# Designing a minibinder against shikimate kinase

The target is shikimate kinase from Oceanidesulfovibrio.

Target sequence: MHAERVFLIGPRASGKSSLGRLLAARTGAEFVDADIWAVERAGCEIAELVEREGWPAFRALESNILDELASRPGPLIAATGGGVVLNPANRKRMREDGMVVYIEVSAQTLADRLTADLLPGQRPSLTGLSPVEEVAKVLAEREPLYKETAHIVVDGEAPLDLLANELAARLGAASQI

Starting binder sequence: SEAEAEFEALVRILFAIQYGDDEDEEEDEAARRRRYERFRRLIRSMLEKASLEEIFSPFLQLL

Predicted complex (target, then binder):
Amino acid sequence: MHAERVFLIGPRASGKSSLGRLLAARTGAEFVDADIWAVERAGCEIAELVEREGWPAFRALESNILDELASRPGPLIAATGGGVVLNPANRKRMREDGMVVYIEVSAQTLADRLTADLLPGQRPSLTGLSPVEEVAKVLAEREPLYKETAHIVVDGEAPLDLLANELAARLGAASQI
Amino acid sequence: SEAEAEFEALVRILFAIQYGDDEDEEEDEAARRRRYERFRRLIRSMLEKASLEEIFSPFLQLL
Repeated sequence: MHAERVFLIGPRASGKSSLGRLLAARTGAEFVDADIWAVERAGCEIAELVEREGWPAFRALESNILDELASRPGPLIAATGGGVVLNPANRKRMREDGMVVYIEVSAQTLADRLTADLLPGQRPSLTGLSPVEEVAKVLAEREPLYKETAHIVVDGEAPLDLLANELAARLGAASQI
Repeated sequence: SEAEAEFEALVRILFAIQYGDDEDEEEDEAARRRRYERFRRLIRSMLEKASLEEIFSPFLQLL
């Protein structure tokens, strides 16, 4: 296995794009954000695509983009969508054609990041919903898939510069063989 | 009001799910504000046909 391609996996707000951009800068790799590609190809926001055409349309677009990225010559670092791991073919493709890095963040930290812009006095819990509980449910469903797909798990709550330096060193060592 | 405050909190959370992977993205404040207002109108339109829960739970699938 050679690390010409790096796939960053994890939920939104885990820091995939920020880490990916830093890692690309340190290694000279191309950086791609798969969700940005999805927006460009759909010609609309992902939420609008899902509202209009449903989840299967978005998941198909997501998989098509992954197939393209997995065939793209490296060096490449791709931030993938949070649900890309739901399809087992995507998990297999990423493991076979690249190095998969899972950016692990607790449900509490994700919820904190997602609620950071709330105005004073706003309630984070809506009509019996708890953002922390809902984030925890999504993460619980996906965590086993992230962990089984990942070659490397990193602490997404650590400083990004530290993570980027450690990953760049590991990728340099792997590619020298 | 309490109902309006809950709507604004929902919109901010959903906006963060949609766009908030990186708070340090280079974008001028006016452009970010226009994107937020467009998104807010989208959510309000969806609420004409669905409850807050019916929007929030499926929207988390983008997470």

Every structure and effect on binding described here is a computational prediction, not a measurement.

## Helix 1, the C-terminal end and the periphery

The first variant applies E6A/L62G to the starting binder, our initial working design. E6, in helix 1, rests against target L126. L62, ending helix 3, touches target R12, I46 and W55, and its backbone hydrogen-bonds to that arginine. The pair is predicted to diminish binding and is dropped. No reliable pose emerges, though glycine plausibly sacrifices packing and loosens the helix end.

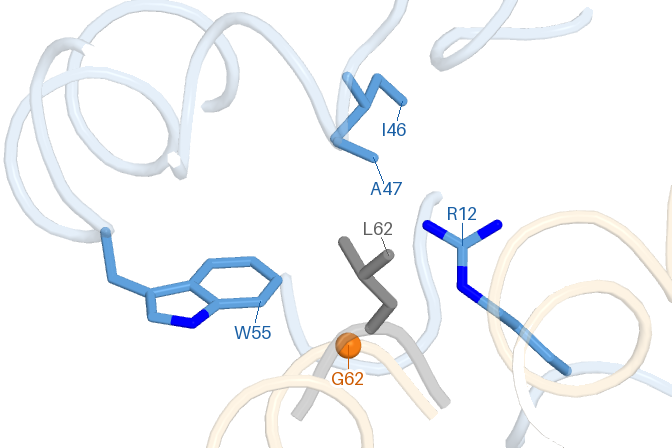
Binder L62G near target R12, I46 and W55, with the old side chain gray, the new one orange and target residues blue. Here and below, any dashes link polar atoms that lie close in one sampled model; the text follows the consensus of the predictions, so the two can differ.

E25A/E53Q neutralizes two binder glutamates, in a loop and in helix 3, neither in steady contact with the target. Predicted affinity is about the same, so the working design stands. Q53 grazes target T127, and binder A9 leaves target Q122. Neither charge seems important.

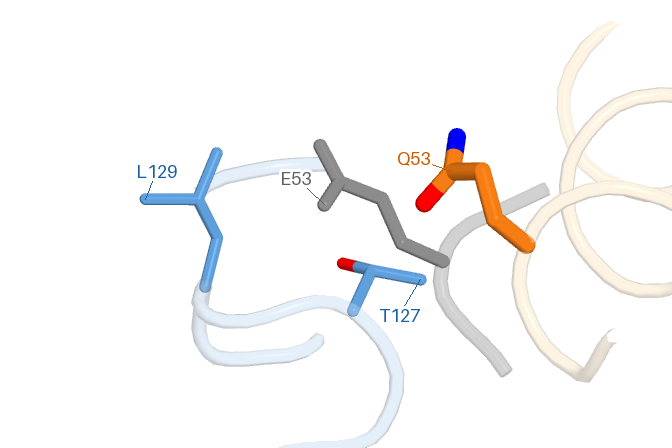
Binder E53Q beside target T127 and L129.

Y19V/L62Q replaces a helix 1 tyrosine that touches and hydrogen-bonds to target E45, along with the leucine beside target R12, I46 and W55. Predicted binding hardly moves, and neither mutation is kept. V19 only brushes target R12, while Q62 still lies against target W55. A new salt bridge from binder R35 to target E45 may offset the lost tyrosine contacts.

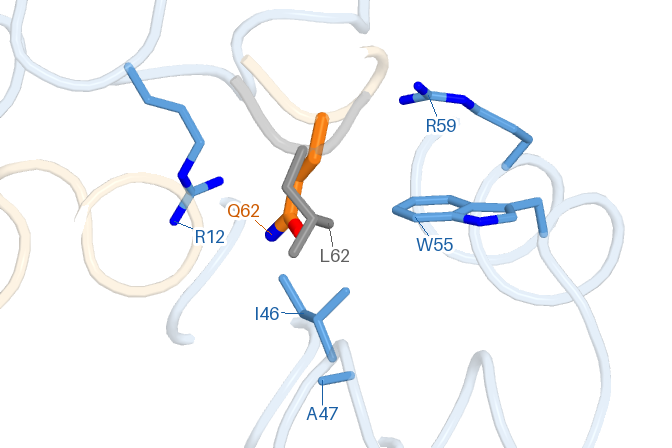
Binder L62Q among target R12, I46, W55 and R59.

In helix 1, I13L/Q18F changes an isoleucine touching target T115 and L118 and a glutamine whose backbone bonds to target R12. The prediction is essentially unchanged, and the variant is set aside. L13 shifts to target L114; F18 keeps the backbone bond and reaches target I46 and A47. Binder F39 replaces F59 against target A47, suggesting that packing is mostly redistributed.

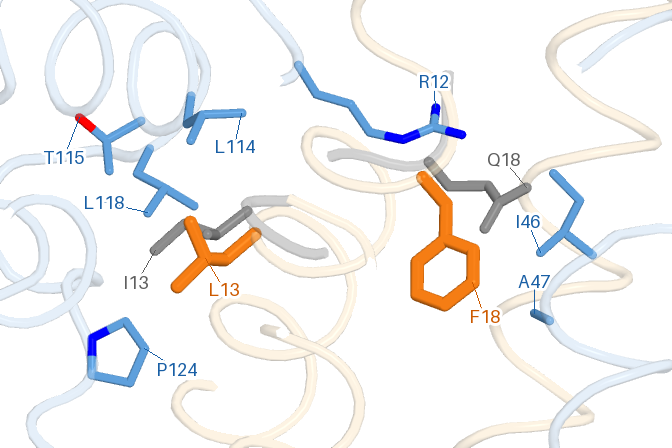
Binder I13L/Q18F with target R12, I46, A47, L114, T115 and L118.

E6A/I43L shortens the glutamate beside target L126 and alters a helix 2 residue with no steady target contact. Predicted affinity stays level, and the pair is not adopted. A6 now just skims target L126. Since this is tolerated, L62G becomes the likelier cause of the first variant's predicted loss.

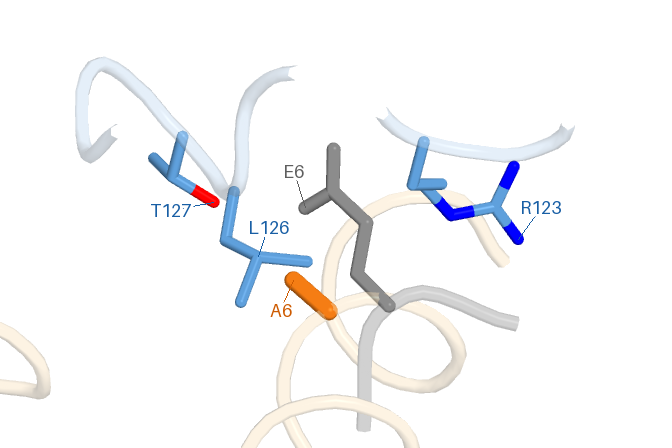
Binder E6A near target R123, L126 and T127.

## Helix 3 and the terminal leucine

E53V/L63G changes the noncontacting E53 and the binder's terminal leucine, which nestles against target R12, V135 and V138 and bonds backbone to backbone with that arginine. The result is a large predicted loss, and the variant is discarded. It cannot be placed confidently; removal of a hydrophobic anchor at 63 is the likely, though not isolated, cause.

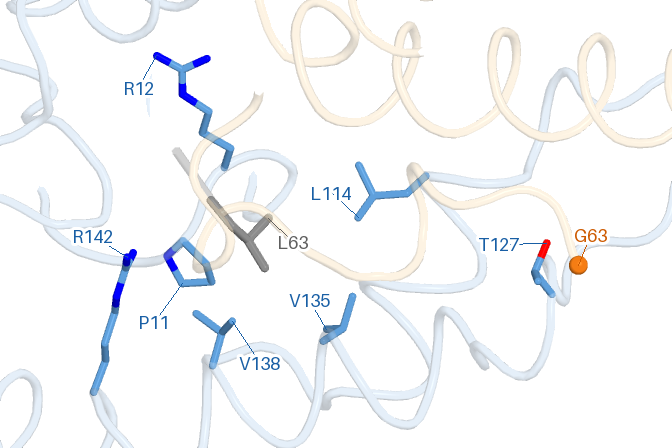
Binder L63G, overlaid on the working design's pose, with target P11, R12, V135 and V138.

L62P alone alters the leucine that touches target R12, I46 and W55. It is predicted to impair binding severely and is rejected. No dependable pose results. Proline lacks a backbone NH and restricts backbone angles, so it probably distorts the helix end. Given that glutamine is tolerated and glycine apparently is not, conformation may matter more here than hydrophobicity.

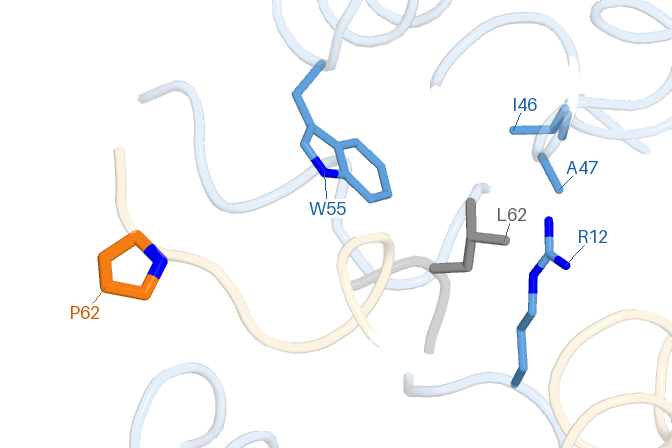
Binder L62P, overlaid on the working design's pose, near target R12, I46 and W55.

L60Y/L63E replaces two leucines: L60 meets target E134 and V138, and L63 meets target R12, V135 and V138. Predicted affinity is far lower, so both leucines stay. The pose is uncertain, but glutamate would put charge against the target's valines, and tyrosine could crowd the same patch. Either or both may be responsible.

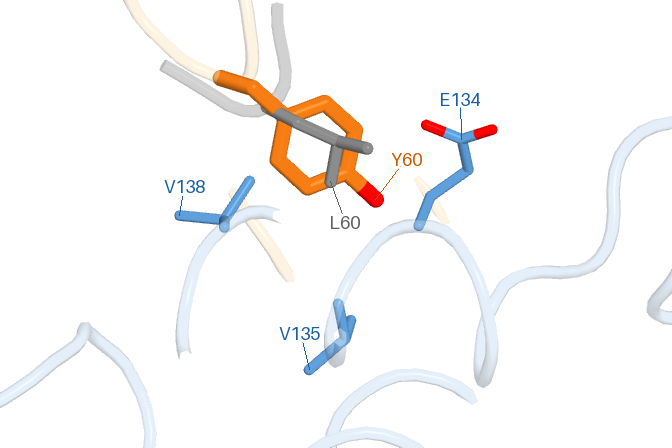
Binder L60Y, overlaid on the working design's pose, against target E134, V135 and V138.

P58F/L60M exchanges a helix 3 proline that grazes target W55 and the leucine against target E134 and V138. This is predicted to improve binding and becomes the working design. F58 covers target A47, V50 and W55, M60 preserves the leucine's contacts, and binder L52 reaches target T127. Added aromatic packing is a plausible explanation, although the two mutations are not tested separately.

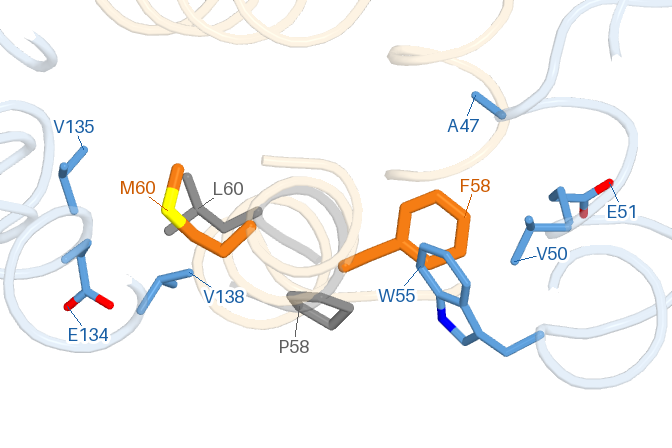
Binder P58F/L60M with target A47, V50, W55, E134 and V138.

## The edges of the interface

E6D/E25R shortens E6, now only brushing target T127, and reverses the charge of the noncontacting loop residue E25. There is no appreciable predicted change, and neither is retained. D6 hydrogen-bonds to target S125, R25 finds no steady partner, and binder L52 leaves target T127. The new hydrogen bonds may merely replace bonds to water.

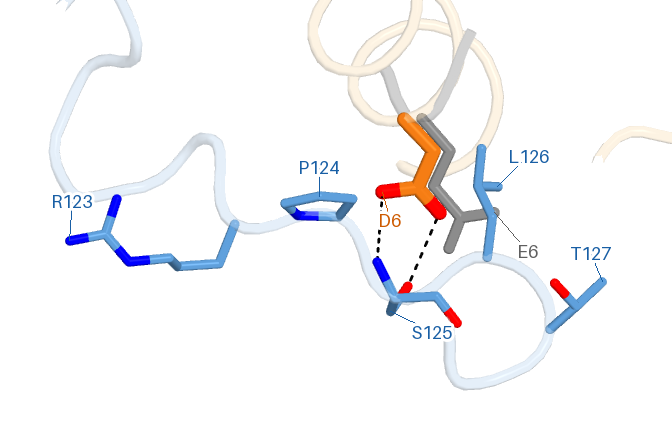
Binder E6D beside the target stretch from R123 to T127.

M46E puts an acid in helix 2, where methionine lightly touches target E51. Predicted binding is much as before, and methionine stays. E46 sits near the like-charged target E51, while binder Y19 and L42 lose their contacts with target E45 and E48, respectively. These contacts do not explain the neutral outcome.

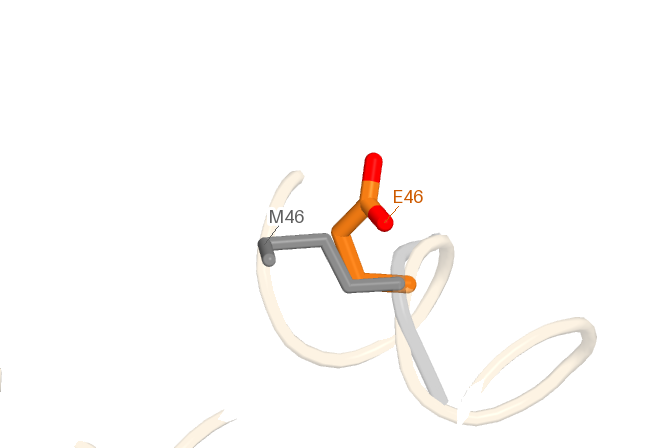
Binder M46E, with the earlier binder overlaid on the new pose and no target residue close enough to draw.

E25Q/F56I alters the same loop glutamate and a helix 3 phenylalanine lying against target L129 and E134. Predicted affinity is similar, leaving the working design unchanged. Q25 makes no steady contact, and I56 keeps only target L129. A smaller hydrophobic side chain appears sufficient here.

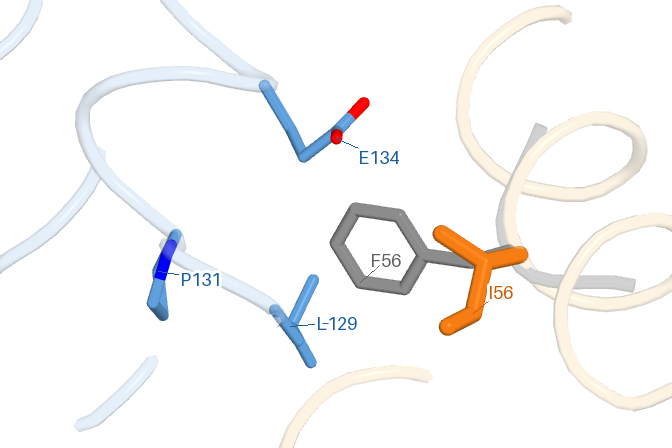
Binder F56I near target L129, P131 and E134.

## The face of helix 1

I17L swaps in an isomer where the binder's side chain touches target L114 and its backbone bonds to target R12. This brings a large predicted gain and is carried forward. L17 keeps both interactions and also leans against target R12. In helix 2, binder R38 gains a salt bridge to target E48, and binder F39 and L42 reach target A47 and E51, although helix 3 sheds some contacts. Leucine branches farther from the backbone and suits helices better than isoleucine, which may help the whole binder settle against the target.

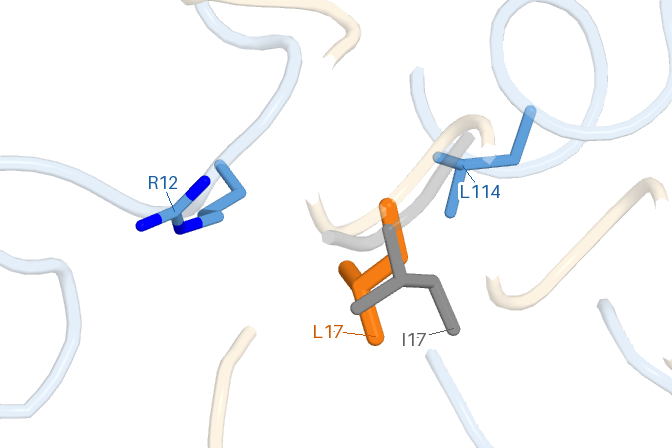
Binder I17L with target R12 and L114.

E6A/R35K changes two lightly engaged residues: E6 skims target S125 and L126, and R35, in helix 2, grazes target E45. The pair is predicted to boost binding and joins the working design. A6 rests on target T127, while K35 remains marginal. Binder R12 and S57 gain hydrogen bonds to target Q122 and E134. Since E6A brought no predicted gain in earlier pairings, the benefit may depend on R35K or on the mutations adopted since.

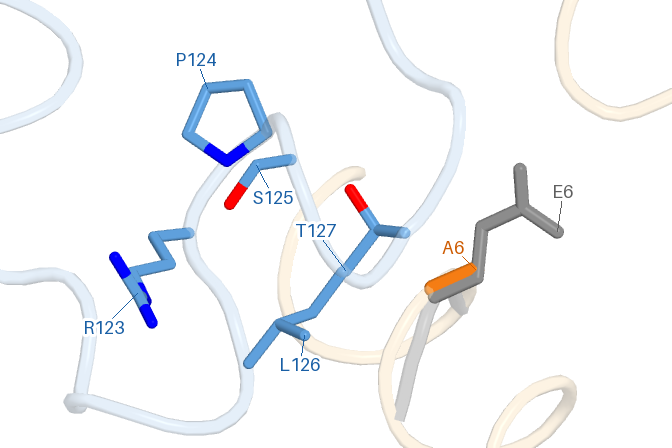
Binder E6A beside target S125, L126 and T127.

## The aromatic face of helix 3

M46R/F59Y changes M46, now resting against target E51, and F59, which covers target A47 and V50. Predicted affinity is lower, and the variant is dropped. R46 forms a salt bridge and Y59 a hydrogen bond with target E51, but Y59 loses target V50, and hydrogen bonds to target Q122 and E45 disappear. The new polar contacts may not repay those losses.

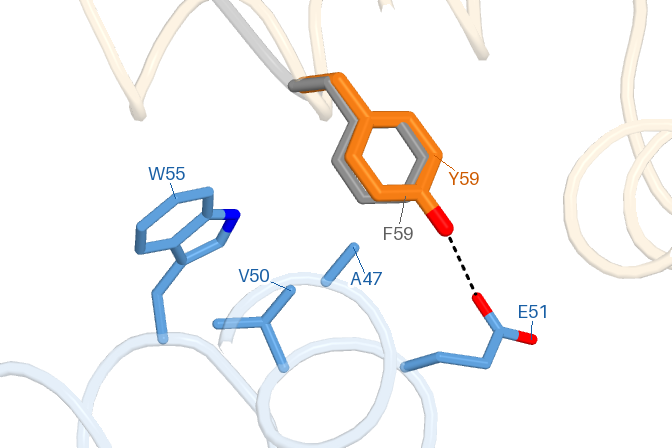
Binder F59Y among target A47, V50, E51 and W55.

F56L/F59Y replaces both the ring against target L129, P131 and E134 and the ring against target A47 and V50. A predicted loss follows, so both phenylalanines stay. L56 gives up target P131, and binder D22 approaches the like-charged target D33. Y59 bonds to the backbone of target A47 but again loses target V50. Although never isolated, F59Y is the shared suspect: its hydroxyl may draw the ring away from hydrophobic packing.

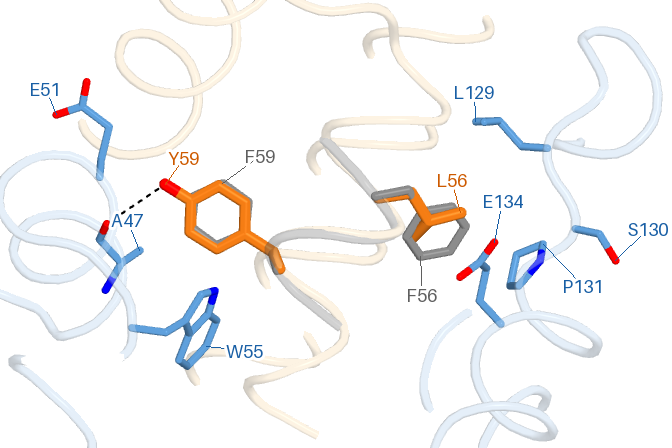
Binder F56L/F59Y with target A47, E51, L129, P131 and E134.

## The whole interface

The best design carries E6A/I17L/R35K/P58F/L60M. Its interface is confidently modelled, and its predicted affinity is far higher than that of the starting binder.

Final sequence: SEAEAAFEALVRILFALQYGDDEDEEEDEAARRRKYERFRRLIRSMLEKASLEEIFSFFMQLL

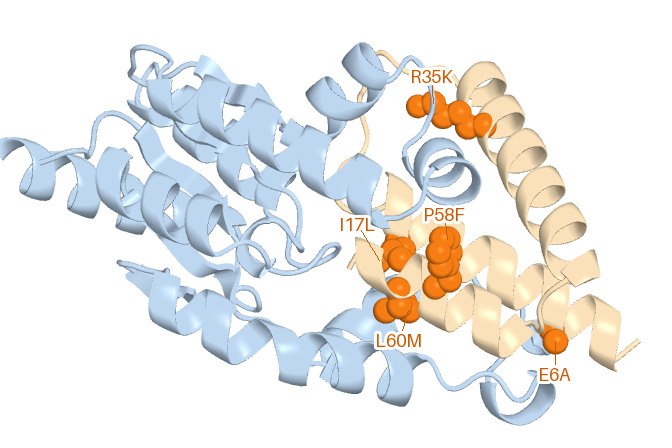
The final complex, with the target pale blue, the binder pale orange and side chains that differ from the start as orange spheres.

The predictions favor a binder that surrounds target R12 with hydrophobic packing and backbone hydrogen bonds. The clearest preference is leucine at binder position 17, against target R12 and L114. Leucine at 63 appears to anchor the tail on target V135 and V138, while 62 accepts a helix-friendly leucine or glutamine. Phenylalanines at 58 and 59, accompanied by methionine at 60, suit the surface around target A47, V50 and W55. Alanine at 6 with lysine at 35 is favored in this final context, and binder positions 25 and 53 seem permissive.

The predictions argue against proline at 62 and, from paired mutations, against glycine at 62 or 63, glutamate at 63, and tyrosine at 59 or 60. They give little reason to trade hydrophobic packing for an extra polar contact.